# Reading mutations in an antibody designed against PpsA

The target is phthiocerol synthesis polyketide synthase type I PpsA from Cyanophyceae, or possibly one domain of it. The binder is an antibody Fv.

Target sequence: MNQSTHNPNAIKSYSVEEIEAWLVSQIAEQLSVQPDEIDVKEPLDSYGLDSAQAMMLANKAENFLGFSLSPMLLWHYPTIASLSKRLIEDLEGSESEIFQI

Starting design: VH: EVQLVQSGAEVKKPGASVKVSCKASGYTFTDYYMHWVRQAPGQGLEWIGYIVPVSGITTYRRKFQGRVTMTADTSTSTVYMELSSLRSEDTAVYYCARGPLSFSSVGALAYWGQGTLVTVSS VL: DVQVTQSPSSLSASVGDRVTITCRSSQSSPFPGLNNKLSWYLHKPGKAPQLLIYEASNRASGVPDRFSGSGSGTDFTLTISSLQPEDFATYYCQQSLNSVATFGQGTKVEIK

The site spans helices and loops, centering on two target stretches: Glu42 to Asp50, rich in acidic residues, and Leu74 to Pro78, rich in aromatic ones.

Both the complexes and the binding outcomes here are computed, not measured. Numbering runs sequentially along each chain rather than following an antibody scheme. Binder residues are marked heavy or light, and all others belong to the target.

## Heavy V54F and light N98S

Heavy Val54, in CDR-H2, rests against target His76 and Tyr77, while light Asn98, in CDR-L3, grazes Glu42 and Ser46. What happens when the first grows and the second shrinks?

The mutant is more likely to bind than the start, by the model, and becomes the running best. Both positions keep their partners, though light Phe31 leaves Gly48. A ring may suit the aromatic His76 and Tyr77, but this pair cannot show which mutation matters.

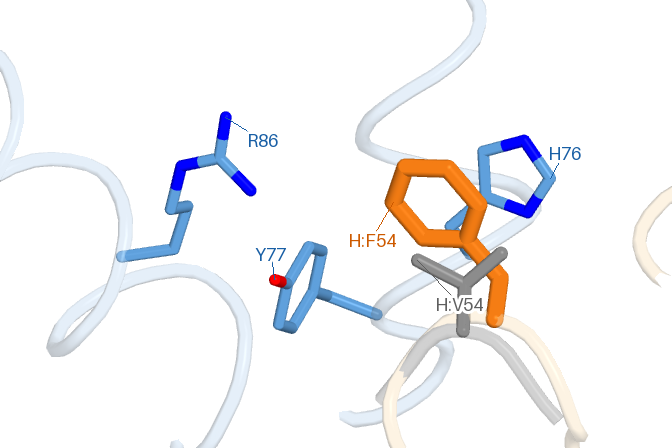
Heavy V54F, with the old side chain in gray, the new in orange, and target His76, Tyr77 and Arg86 in blue. Here and below, any dashes link polar atoms that lie close in one sampled model; some don't hold up in repeat predictions, and the text doesn't count them.

## Heavy F103M, heavy G107H and light L34I

In CDR-H3, heavy Phe103 lies against Leu44, Asp45, Leu49, Ala54, Leu74 and Trp75, while heavy Gly107 has no lasting contact. Light Leu34, in CDR-L1, meets Gly48. How do methionine, histidine and isoleucine fare in their places?

The combination is computed to be favorable, and all three carry forward. Heavy Met103 gives up Leu49 and Ala54, heavy His107 brushes Asp45, and light Ile34 adds Ser46. Heavy Tyr50 also gains a hydrogen bond to Asp45. These additions may outweigh the lost packing.

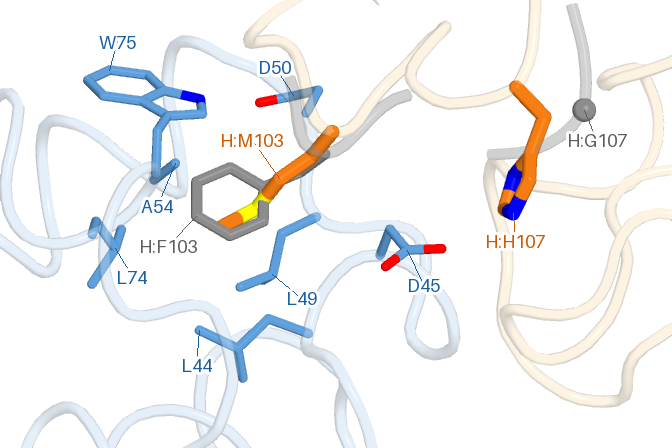
Heavy F103M and G107H near target Asp45, Leu49, Ala54, Leu74 and Trp75.

## Heavy M103F

Heavy Met103 touches Leu44, Asp45, Leu74 and Trp75. What does returning to phenylalanine do?

By the model, binding becomes more likely, and the mutation is kept. The ring reaches Leu49 again and probably fills this hydrophobic patch more fully. The previous gain therefore seems to come from heavy G107H, light L34I or both.

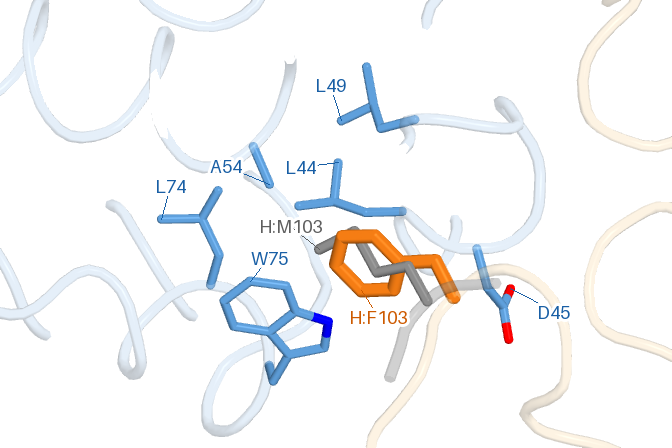
Heavy M103F among target Leu44, Leu49, Leu74 and Trp75.

## Heavy F103L

Heavy Phe103 now contacts Leu44, Asp45, Leu49, Leu74 and Trp75. How does leucine, also hydrophobic, compare?

This mutation is computed to be unfavorable, so phenylalanine stays. Leucine misses Leu49 and Leu74, suggesting that reach and shape matter as well as hydrophobicity.

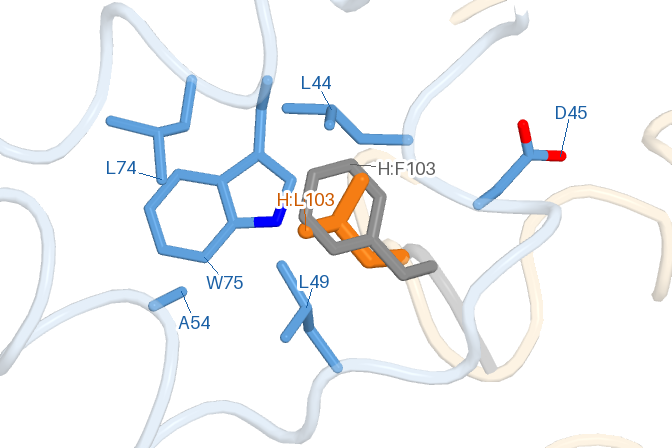
Heavy F103L among target Leu44, Leu49, Leu74 and Trp75.

## Heavy Y50P, light F31D and light S98T

Heavy Tyr50, in CDR-H2, skims Pro43 and Asp45. Light Phe31, in CDR-L1, leans on Leu31, Val33 and Tyr47, and light Ser98 grazes Glu42 and Ser46. What follows from proline, aspartate and threonine here?

The mutant is far less likely to bind, by the model, and is dropped. The pose shifts, heavy Pro50 and light Asp31 hold no stable contact, and light Thr98 only brushes Ser46. Heavy Val106 leaves Asp45, and light Ser99 loses its backbone hydrogen bond to Ser46. A charge facing hydrophobic residues could be responsible, as could proline distorting the backbone.

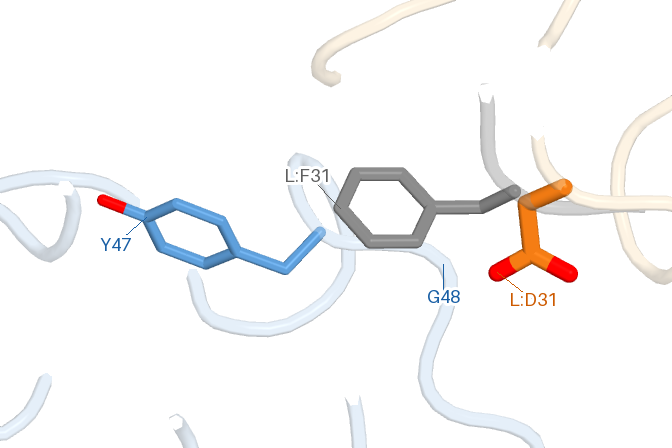
Light F31D near target Tyr47 and Gly48, with the old binder laid onto the new pose.

## Light S99Y

Light Ser99, in CDR-L3, sits against Pro43 and hydrogen-bonds to Asp45, with a backbone hydrogen bond to Ser46. What does a bulky tyrosine change?

The mutation is computed to be about neutral, and serine stays. Tyrosine loses the Asp45 bond but adds packing on Glu42, while heavy Tyr50 settles against Asp45. The gains and the loss may cancel.

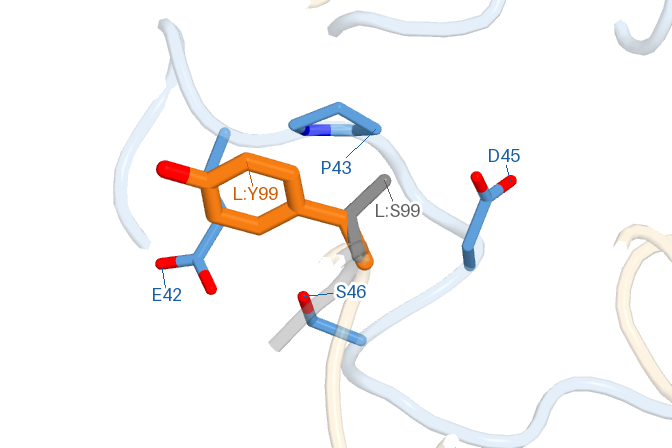
Light S99Y beside target Glu42, Pro43, Asp45 and Ser46.

## Light F31W

Light Phe31 covers target Leu31, Val33 and Tyr47. How does a larger aromatic fare?

By the model, the mutant is about as likely to bind as the running best, which stands. Tryptophan meets the same residues, while heavy Thr59 slips off Pro43. The extra ring surface apparently adds little.

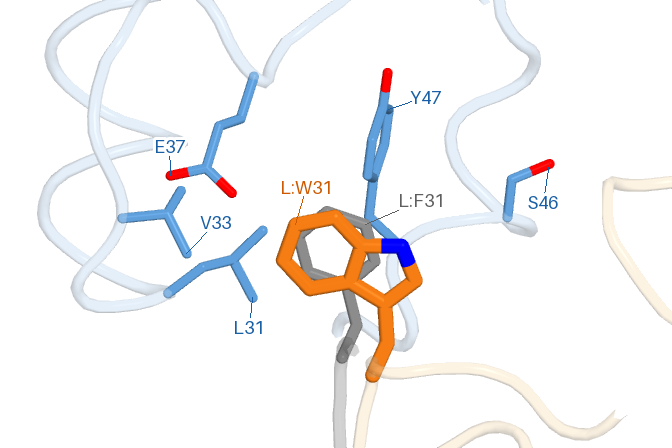
Light F31W beside target Leu31, Val33, Glu37 and Tyr47.

## Heavy Y33R

Heavy Tyr33, in CDR-H1, hydrogen-bonds to the backbone of Trp75. What happens with a positive charge here?

Predicted binding is essentially unchanged, and tyrosine is retained. Arginine trades that bond for a salt bridge with Asp45, but light Ser99 and light Lys37 lose their hydrogen bonds to that residue, among other rearrangements. The bridge may simply displace existing partners.

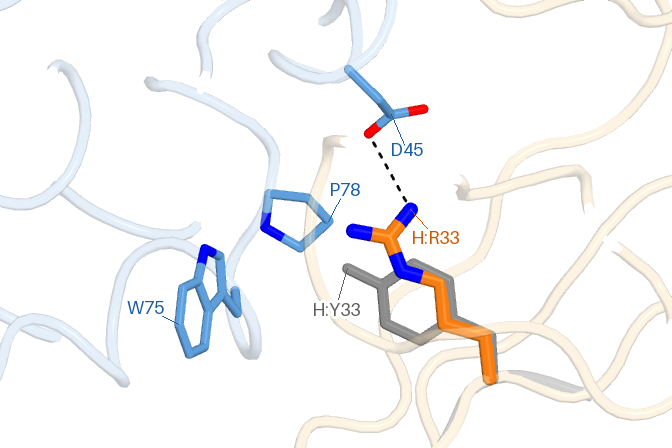
Heavy Y33R with target Asp45, Trp75 and Pro78.

## Heavy Y33F, S55E and F103V

Heavy Tyr33 bonds to the Trp75 backbone, and heavy Phe103 occupies the hydrophobic patch. Heavy Ser55, in CDR-H2, hydrogen-bonds to the His76 backbone and touches Tyr77. What comes of changing all three?

The set is computed to be strongly unfavorable and is not kept. No reliable pose emerges, so contacts cannot explain the result. Removing hydrogen-bonding hydroxyls, adding charge and shrinking a hydrophobic side chain are all plausible costs.

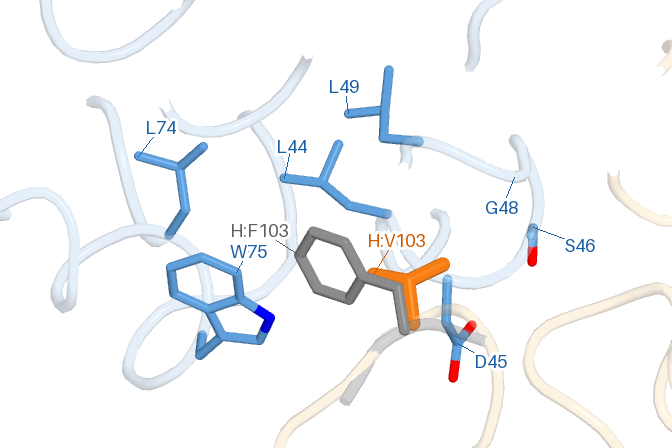
Heavy F103V laid onto the earlier design's pose, near target Leu44, Leu49, Leu74 and Trp75.

## Heavy P100M

Heavy Pro100, in CDR-H3, has no persistent contact with the target. What does methionine do in its place?

This mutant is more likely to bind, by the model, and becomes the running best. Methionine only grazes Trp75, but heavy Asp31 gains a backbone hydrogen bond to that residue and heavy Val106 now presses against it. Heavy Leu101 leaves Met72, and heavy Phe103 leaves Leu44 and Asp45. Removing proline's constraint may let the loop settle around Trp75.

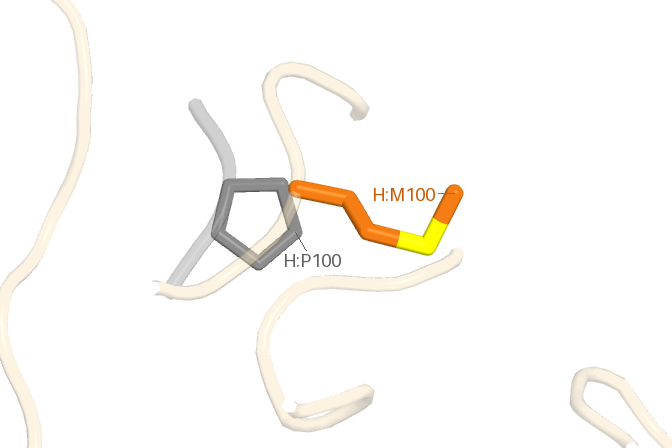
Heavy P100M, with no target residue close enough to be drawn.

## Heavy F54V

Heavy Phe54 rests on His76 and Tyr77. What does returning to valine do?

The mutation is computed to be unfavorable, so the ring stays. Valine has the same partners, and light Phe31 loses Glu37, which leaves the cause unclear. Phenylalanine probably covers the aromatic pair better, and may account for at least part of the first mutant's gain.

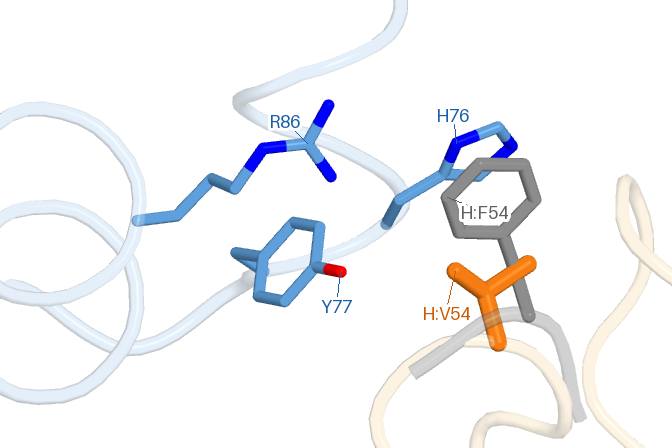
Heavy F54V beside target His76, Tyr77 and Arg86.

## Heavy S55Y and F103K

Heavy Ser55 holds the His76 backbone and touches Tyr77, while heavy Phe103 now contacts Leu49, Asp50, Ala54, Leu74 and Trp75. How do tyrosine and lysine compare?

By the model, binding is far less likely, and neither mutation is kept. The pose is too uncertain to read contacts from. Lysine may bury a charge in the hydrophobic patch, and tyrosine may crowd the space serine fits.

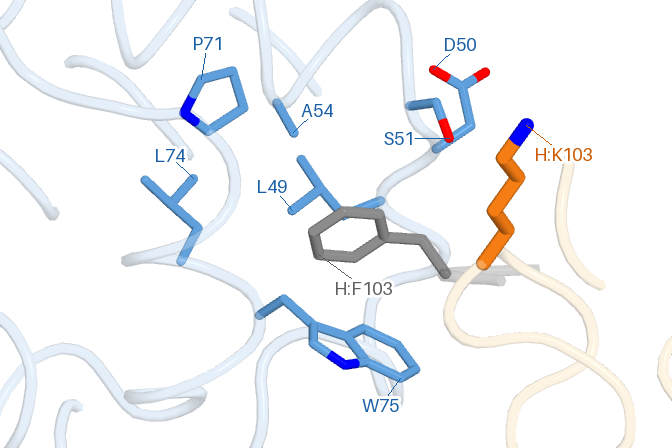
Heavy F103K laid onto the earlier design's pose, near target Leu49, Asp50, Ala54, Leu74 and Trp75.

## Heavy F54G, L101E and V106A

Heavy Phe54 covers His76 and Tyr77. In CDR-H3, heavy Leu101 and heavy Val106 both meet Trp75, and the latter also meets Asp45. What do glycine, glutamate and alanine bring?

Together they are computed to be strongly unfavorable, and the running best stands. Heavy Gly54 and heavy Glu101 make no lasting contact, and heavy Ala106 merely brushes Asp45. Heavy Asp31 loses its Trp75 bond, and heavy Phe103 trades Leu49 and Ala54 for Met72. Lost cover over the aromatic stretch is the likely cost, though no single mutation can be blamed.

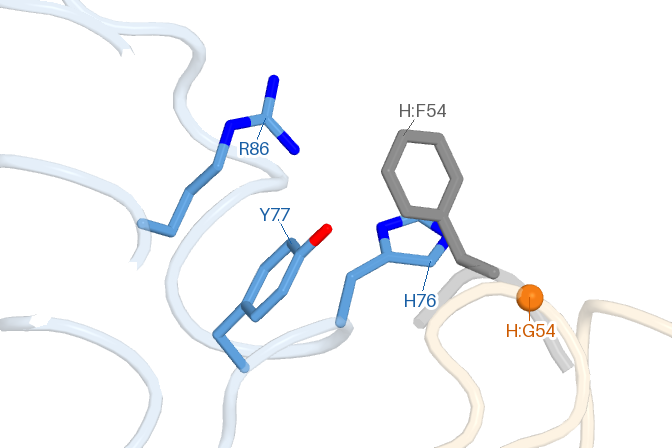
Heavy F54G beside target His76, Tyr77 and Arg86.

## Light I34F and S99K

Light Ile34 skims Asp45, Ser46 and Gly48, while light Ser99 touches Pro43 and bonds to Asp45. What happens when both grow?

The mutant is far less likely to bind, by the model, and is set aside. Yet light Phe34 lies against Ser46, Tyr47 and Gly48, and light Lys99 exchanges the Asp45 bond for a salt bridge with Glu42. These contacts do not explain so large a drop.

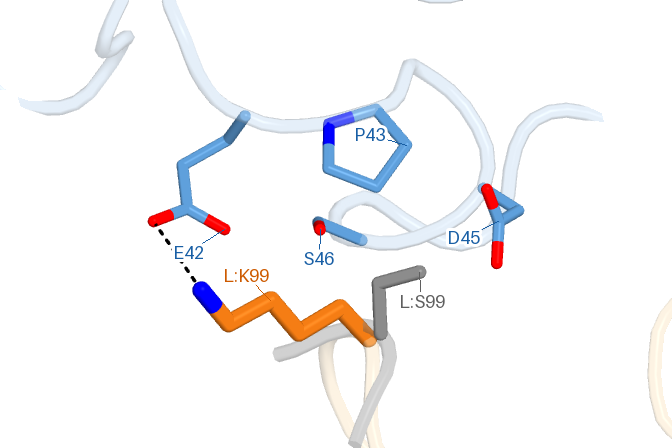
Light S99K in the double mutant, with target Glu42, Pro43, Asp45 and Ser46.

## Light S99K

Light Ser99 again starts against Pro43, bonded to Asp45. What does lysine do alone?

It is computed to be unfavorable, and serine remains. The Glu42 salt bridge forms again, the Asp45 bond goes, and heavy Phe103 loses Leu49. Tyrosine also gives up that bond with no clear penalty, so the cost may lie in confining a long, charged side chain. The steeper drop for the pair suggests that light I34F does further harm alongside lysine.

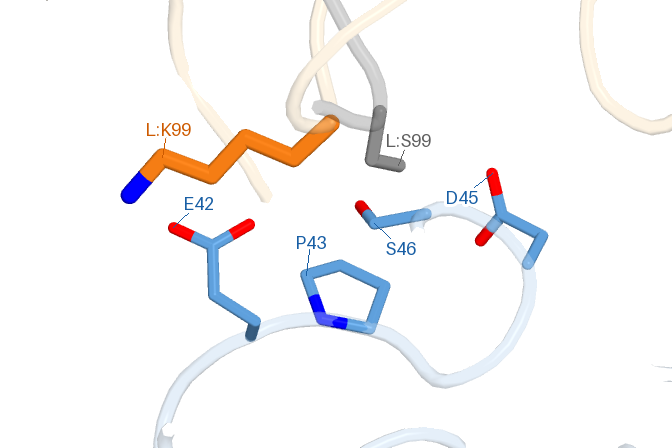
Light S99K alone, with target Glu42, Pro43, Asp45 and Ser46.

## Heavy S55I

Heavy Ser55 hydrogen-bonds to the His76 backbone and touches Tyr77. How does a branched hydrophobic residue fare?

Binding is less likely, by the model, so serine stays. Isoleucine keeps Tyr77 but loses the bond. Heavy Val52 leaves His76, and heavy Ile57 leaves Pro78 and Ser82. Despite new hydrogen bonds from heavy Asp31 and heavy Tyr50, the missing hydroxyl and added bulk probably unseat CDR-H2.

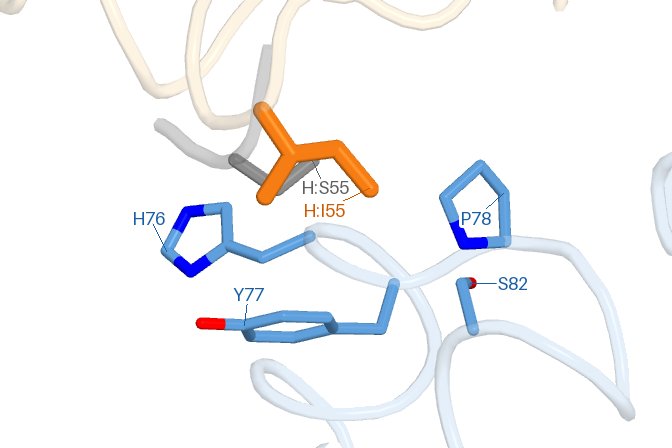
Heavy S55I near target His76, Tyr77, Pro78 and Ser82.

## The overall best and what the target wants

The overall best is the heavy P100M mutant, which also carries heavy V54F, heavy G107H, light L34I and light N98S. By the model it is far more likely to bind than the start, and its interface is predicted with confidence.

Final design: VH: EVQLVQSGAEVKKPGASVKVSCKASGYTFTDYYMHWVRQAPGQGLEWIGYIVPFSGITTYRRKFQGRVTMTADTSTSTVYMELSSLRSEDTAVYYCARGMLSFSSVHALAYWGQGTLVTVSS VL: DVQVTQSPSSLSASVGDRVTITCRSSQSSPFPGINNKLSWYLHKPGKAPQLLIYEASNRASGVPDRFSGSGSGTDFTLTISSLQPEDFATYYCQQSLSSVATFGQGTKVEIK

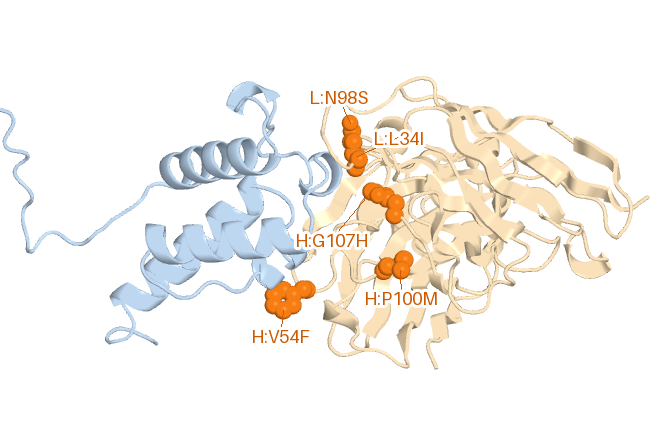
The final complex, with the target in pale blue, the binder in pale orange and side chains that differ from the start as orange spheres.

The predictions favor hydrophobic cover over the target's aromatic stretch and the patch beside it. Phenylalanine is preferred to methionine or leucine at heavy 103, facing Leu49, Leu74 and Trp75, and to valine at heavy 54, facing His76 and Tyr77. Heavy Leu101 and heavy Val106 add cover on Trp75, and methionine is preferred to proline at heavy 100.

Among polar contacts, they favor a small hydrogen-bonding serine at heavy 55. Other positions allow some choice: tyrosine or arginine at heavy 33, phenylalanine or tryptophan at light 31, and serine or tyrosine at light 99.

They disfavor isoleucine at heavy 55 and lysine at light 99, along with the combinations that strip away hydrophobic contacts or replace them with charges. Although the site is partly acidic, a new salt bridge alone is not enough to improve predicted binding.